# Shaping a nanobody against gamma-coat protein

The target was gamma-coat protein, or possibly one domain of it: MAQPYVKKDDDHDDELEYSPFMGIEKGAVLQEARVFNDAQVDPRRCSQVITKLLYLLNQGESFTKVEATEVFFSVTKLFQSKDTGLRRMVYLIIKELSPSSDEVIIVTSSLMKDMNSKIDMYRANAIRVLCRIIDGTLLTQIERYLKQAIVDKNPVVSSAALVSGLHLLKTNPEIVKRWSNEVQEGIQSRSALVQFHALALLHQIRQNDRLAVSKLVGSLTRGSVRSPLAQCLLIRYTSQVGPLCRLISILGTVSV

The starting design was a nanobody, numbered sequentially rather than by an antibody scheme: QVQLVESGGGLVRTGGSLRLSCAASGSISSNSLFKWYRQAPGLQREWIATIYNKSIISYASSVEGRFTGSRENEETVYLYLNNLEPEDTAVYYCEVWDLSSSASYWGQGTQVTVSS

The predicted pose of the binder on its target:
Amino acid sequence: MAQPYVKKDDDHDDELEYSPFMGIEKGAVLQEARVFNDAQVDPRRCSQVITKLLYLLNQGESFTKVEATEVFFSVTKLFQSKDTGLRRMVYLIIKELSPSSDEVIIVTSSLMKDMNSKIDMYRANAIRVLCRIIDGTLLTQIERYLKQAIVDKNPVVSSAALVSGLHLLKTNPEIVKRWSNEVQEGIQSRSALVQFHALALLHQIRQNDRLAVSKLVGSLTRGSVRSPLAQCLLIRYTSQVGPLCRLISILGTVSV
Amino acid sequence: QVQLVESGGGLVRTGGSLRLSCAASGSISSNSLFKWYRQAPGLQREWIATIYNKSIISYASSVEGRFTGSRENEETVYLYLNNLEPEDTAVYYCEVWDLSSSASYWGQGTQVTVSS
């Protein structure tokens, strides 16, 4: 009647564990990665190899500088492919390889080109990858484009820029602090996701200025905060101000 | 505008050797990398080697051990073809991929013919 099913179960002996990547070996996967250089890029095959590389990295496999550099050179050609699934995999492998400054140079121009693409997914992912791998010198050079991305009409792009701003605040706070006007525009976004990330970033920019935090809380309780997640942040931020201001903010939130 | 010139092709007997060169003229960045391809009659273009820099070179399995790439400088690379067989007969192409501009430039190719 019913087909037997295969599952990982508790009566299975301890010698067998389910893993779709069991037996994957770094040297073999690096040999497979040479297909990135083929004259005709096969997006499915290249994506499968990148998935294997990502699995090895997730399992803690270490790559030598030479191996990592070869992978970075190899994936630069894949930016010519129009396959969006492959492009997502390229962004992931660049980010996960933890590039050195030399390796960052290899991919920087391709990522900057994608940051100005007409394709929203390319813009958003290029922003995320660049912001994870660049240093402060390059960040200063691309700052204008990041500020433009914060106010991008597509909420996936502006959210990516705002999330990246949160990450960059840890290492380059003086640069990110210059973006507070653009971030404040995001608080008024129709997108709940953009509003949430804008509020989180603006609070982090201003958290050491009690007066600014109180002013921010006050202005937000007078406005409409549409996102439940943004409302939760607002409640948390009101706990950082005096009891009277906290009570006024709570009353404003409940009445909405 | 970048222009590529391949040279060094020719007629050689089985077991012979050739050195191909590819020289870029015009402005290319120090981040550029060179690739070698070949195309035999009636077949699709086949990737052979990628020369990233003086130290890092990748080869297709079909030529590994027989062909050796090298990079003289930012504008010039070589491909040493050893132990040639008739199956290596093809037009050999050079491509430069300028990482700074994300632009690709191709040469016109150089004929390699291996006779028995």

All structures and binding effects here were computed, and none was measured.

The nanobody sat on a mostly helical surface. Its framework residues Y37, R45 and W47 lay against target R34, N37, D38 and A39, while E64 paired with target R34. From CDR1 and CDR2, L33 and Y52 met target F73, I56 touched T69, and T50 and S58 hydrogen-bonded to N37 and E70, respectively. In CDR3, E95 formed a salt bridge with target K77, W97 rested on Q80, and L99 reached F73, T76 and I106.

Each step changed the template, meaning the best design up to that point.

## Step 1: W97F and S101E

With W97F and S101E in CDR3, predicted binding strengthened greatly. Tryptophan had rested on target Q80, whereas the smaller phenylalanine also reached T76 and K77, suggesting a snugger fit. E101 gained a backbone hydrogen bond to target K113 and placed a negative charge near that lysine. Either change could have been responsible, and both entered the template.

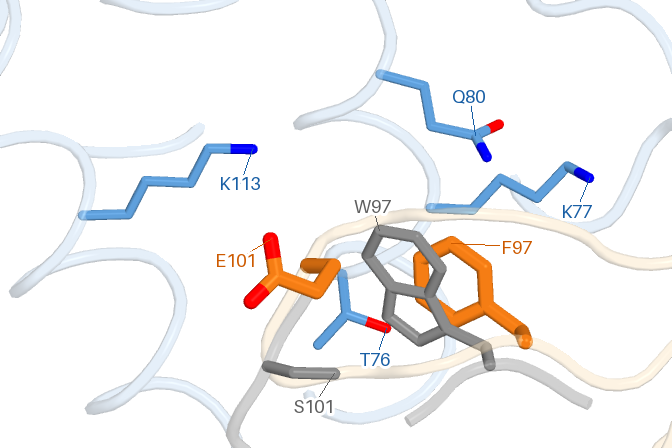
W97F and S101E beside target T76, K77, Q80 and K113, with old side chains gray, new ones orange and target residues blue. Here and below, any dashes link polar atoms that lie close in one sampled model; the text follows the consensus of the predictions, so the two can differ.

## Step 2: L33I and E95Y

L33I in CDR1 and E95Y in CDR3 were computed to bind far worse than the template. Isoleucine sat closer against target F73 than leucine had, but tyrosine gave up the salt bridge to target K77 and only grazed K77 and Q80. The lost charge pair was the likelier cost. The template stayed as it was.

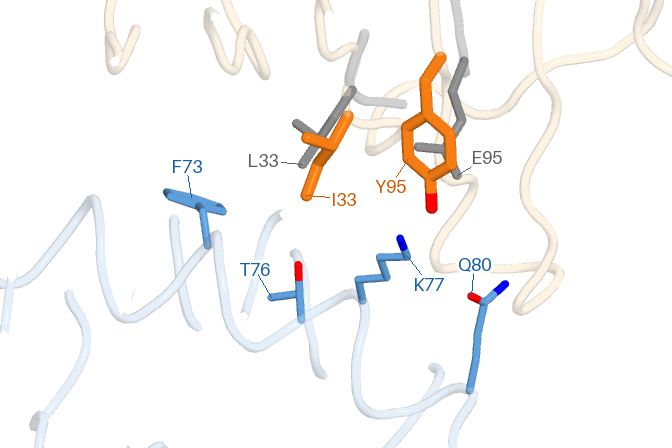
L33I and E95Y with target F73, T76, K77 and Q80.

## Step 3: Y52F and Y59W

Y52F and Y59W, both in CDR2, brought a large loss in predicted affinity. The variant could not be placed reliably and was dropped. Y52 had lain against target F73, and Y59 had made a backbone hydrogen bond to target R34. The missing hydroxyl at 52 or the added bulk at 59 may have disturbed the fit.

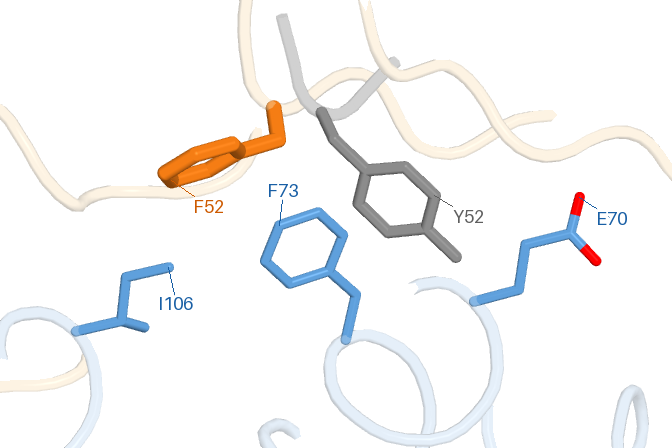
Y52F with target E70, F73 and I106.

## Step 4: S58H and S104N

S58H in CDR2 and S104N in CDR3 sent predicted affinity sharply down. The two serines had hydrogen-bonded to target E70 and Q80, respectively. Their replacements can also form such bonds but need more room, which might explain why no dependable binding position emerged. Neither was kept.

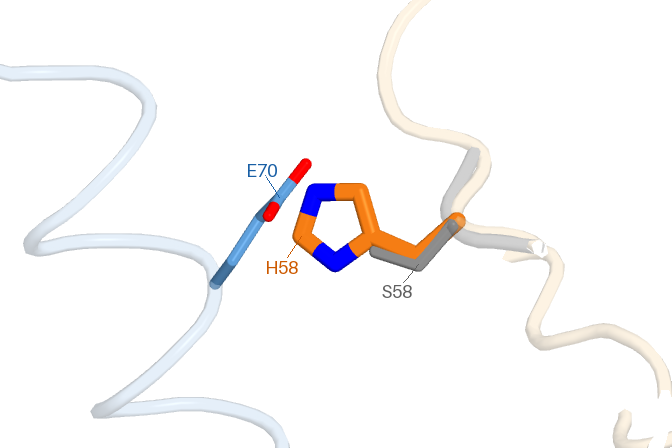
S58H laid onto the template's pose, beside target E70.

## Step 5: I56V and E101D

With I56V in CDR2 and E101D in CDR3, binding was expected to weaken. Each side chain lost one carbon. Valine met target F73 where isoleucine had brushed T69, and aspartate retained the backbone bond to target K113. These contacts did not explain the decline, and the template stood.

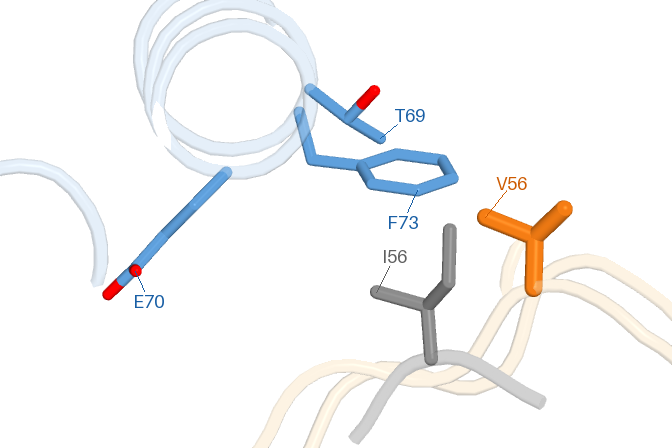
I56V with target T69, E70 and F73.

## Step 6: K35P and S104G

Against the template, K35P in CDR1 and S104G in CDR3 were strongly negative for computed binding. K35 had only skirted target N37 and K77, but proline lacks a backbone NH and may have distorted the strand. Glycine removed the hydroxyl available to target Q80. The variant had no trustworthy pose and was set aside.

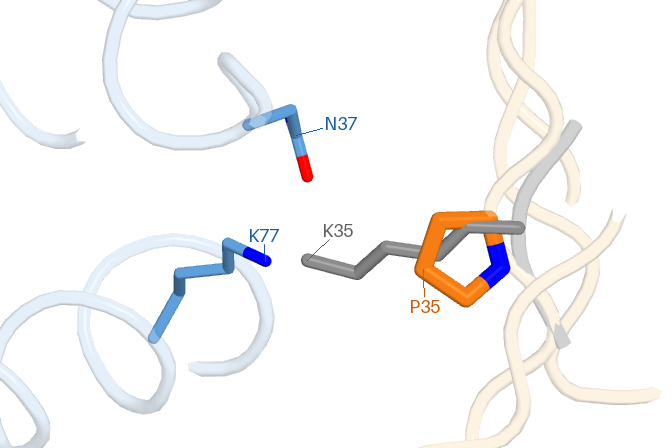
K35P laid onto the template's pose, near target N37 and K77.

## Step 7: Y59F and S102G

Y59F in CDR2 and S102G in CDR3 cost a great deal of predicted affinity. Both positions kept their backbone hydrogen bonds, to target R34 and Q80 respectively, so the contacts offered no explanation. Glycine may have loosened the loop, or the tyrosine hydroxyl may have supported the nanobody's own structure. Neither change went forward.

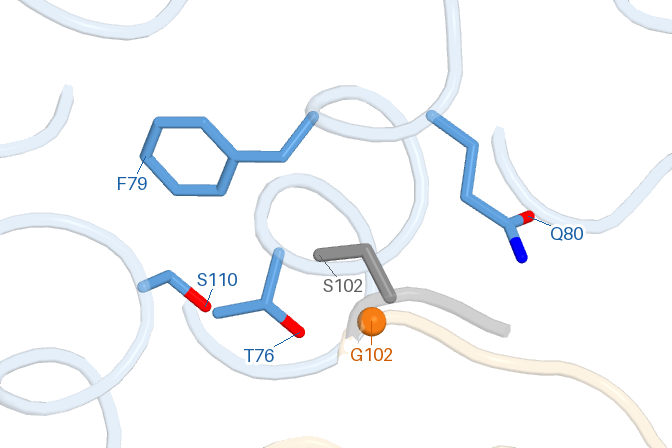
S102G with target T76, F79, Q80 and S110.

## Step 8: S100E and A103K

Predicted affinity fell steeply with S100E and A103K in CDR3. E100 gained a backbone bond to target K113, while K103 lost alanine's light touch on target Q80. Farther away, binder Y37 and R45 left target A39, and Y59 lost its bond to target R34. A local gain seemed to have come at the expense of the overall seating, and the pair was discarded.

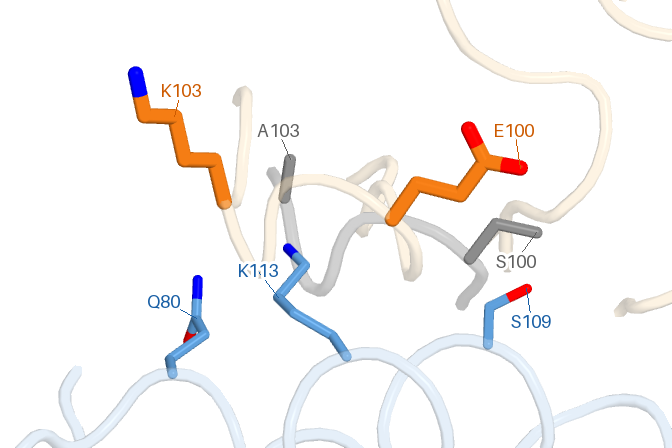
S100E and A103K with target Q80, S109 and K113.

## Step 9: S32D and S102R

With S32D in CDR1 and S102R in CDR3, the modelled interaction grew stronger. Position 32 had no consistent target contact before or after. R102 kept the backbone bond to target Q80, and its long, charged side chain lay against F79, hydrogen-bonded to S110 and formed a salt bridge with D114. These gains plausibly outweighed repulsion from nearby target R87, although the arginine was not tested alone. Both changes joined the template.

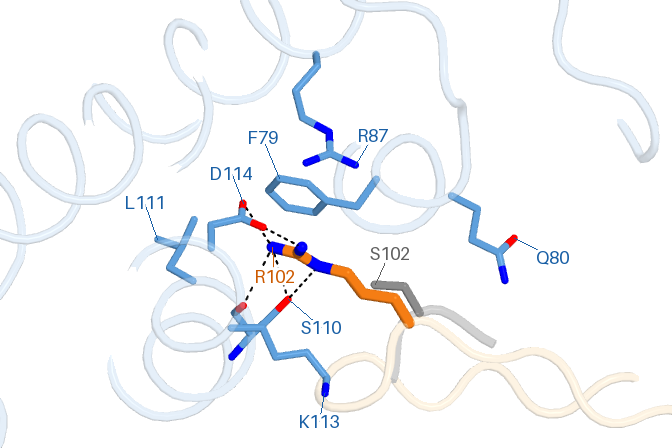
S102R among target F79, Q80, R87, S110, K113 and D114.

## Step 10: S58D and R102G

S58D in CDR2 and R102G in CDR3 were computed to be much worse for binding, leaving no credible pose. Aspartate put a negative charge where serine had touched target E70, inviting repulsion. Glycine removed the side chain that had reached target F79, S110 and D114. Either could have sufficed, and the template was retained.

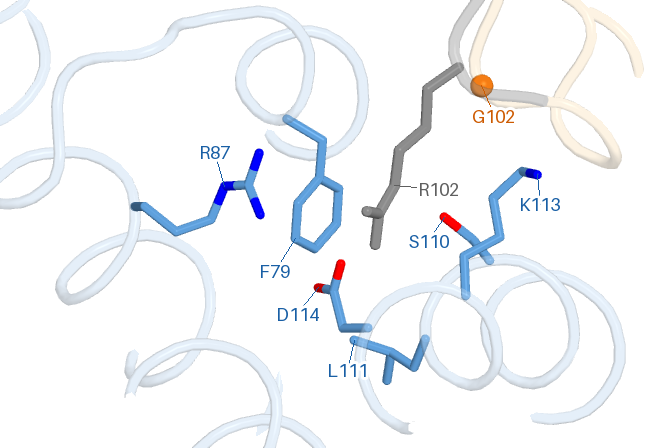
R102G laid onto the template's pose, near target F79, R87, S110 and D114.

## Step 11: F34V and K54S

F34V in CDR1 and K54S in CDR2 yielded a gain in predicted affinity. Neither position held a lasting target contact before or after, so the effect was probably indirect. Binder Y52 and S58 gained hydrogen bonds to target S74 and E70, respectively, and K35 went from a like-charge encounter with target K77 to packing against it. Binder Y37 lost its bonds to target N37 and K77. Both changes were carried forward.

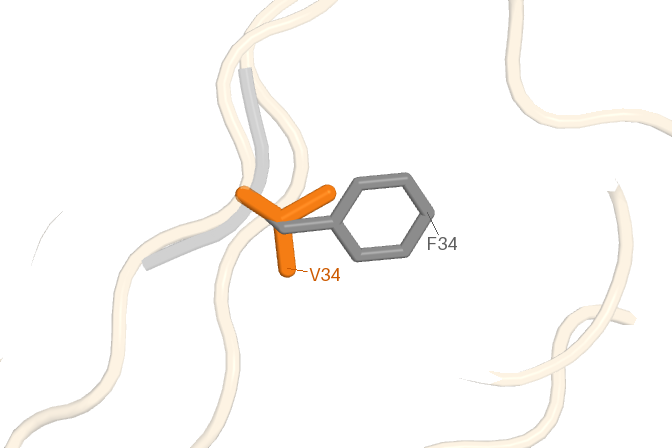
F34V, with no target residue close enough to be drawn.

## Step 12: Y59D and E95L

Y59D in CDR2 and E95L in CDR3 lowered predicted affinity. D59 preserved the backbone bond to target R34, but leucine could not replace the salt bridge to target K77, and binder T50 lost its bond to target N37. As in step 2, the result suggested, without isolating it, a need for the acid at 95. The template was unchanged.

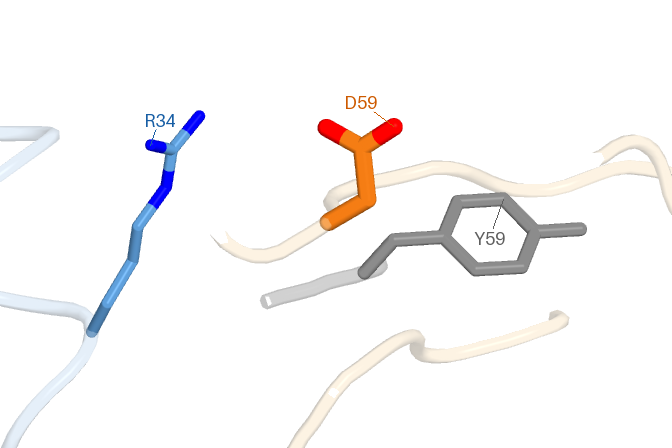
Y59D beside target R34.

## Step 13: I57T and L99Y

With I57T in CDR2 and L99Y in CDR3, binding was expected to weaken severely. I57 had hardly reached target E70, whereas L99 had nestled against target F73, T76 and I106. Tyrosine may have been too large and polar for that spot, though with no convincing pose this remained an inference. Both changes were dropped.

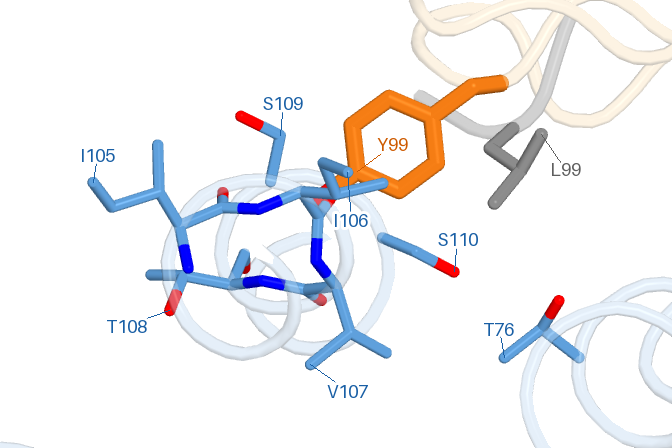
L99Y laid onto the template's pose, near target T76, I106, S109 and S110.

## Step 14: L33I and I57H

Compared with the template, L33I in CDR1 and I57H in CDR2 came out negative for computed binding. Isoleucine still lay against target F73, while histidine lost the faint contact with target E70. Binder Y52, I56 and L99 lost contacts with target S74, V66 and F73, respectively, suggesting a subtle shift in seating. Neither change was adopted.

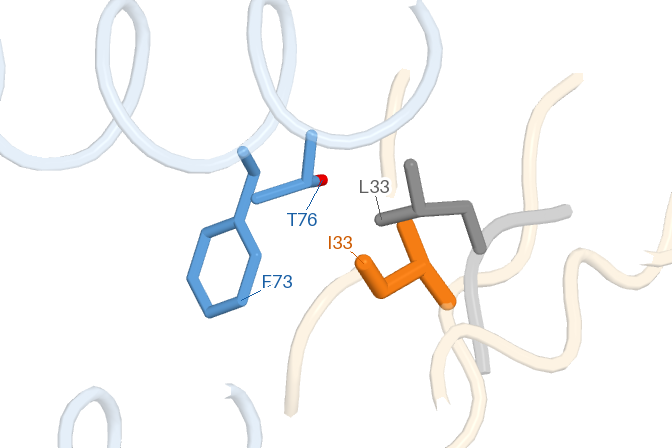
L33I with target F73 and T76.

## What this target wants from a binder

The best design came from step 11 and carried S32D, F34V, K54S, W97F, S101E and S102R: QVQLVESGGGLVRTGGSLRLSCAASGSISSNDLVKWYRQAPGLQREWIATIYNSSIISYASSVEGRFTGSRENEETVYLYLNNLEPEDTAVYYCEVFDLSERASYWGQGTQVTVSS

Its interface was modelled with confidence, and its predicted binding was far better than that of the start.

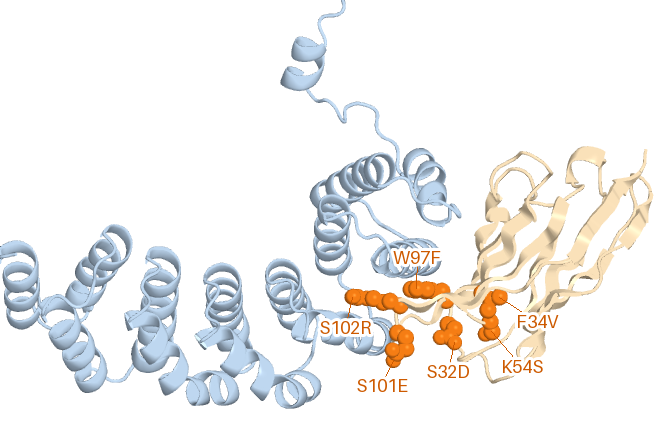
The final complex, with the target pale blue, the binder pale orange and side chains that differ from the start as orange spheres.

The predictions favored a hydrophobic core, with binder L33, Y52 and L99 around target F73, and F97 against target K77 and Q80. Around it they favored complementary charges: glutamates at binder 95 and 101 for target K77 and K113, and arginine at 102 for target D114. Small hydroxyl side chains at binder 50, 58 and 104 suited target N37, E70 and Q80, respectively, while framework Y37, R45 and W47 covered the patch around target R34, N37 and A39.

Because changes came in pairs, the warnings apply only tentatively to single residues. The predictions argued against removing the acid at binder 95, enlarging 58, 99 or 104, putting an acid beside target E70, replacing Y59, and introducing proline at 35 or glycine at 102 or 104.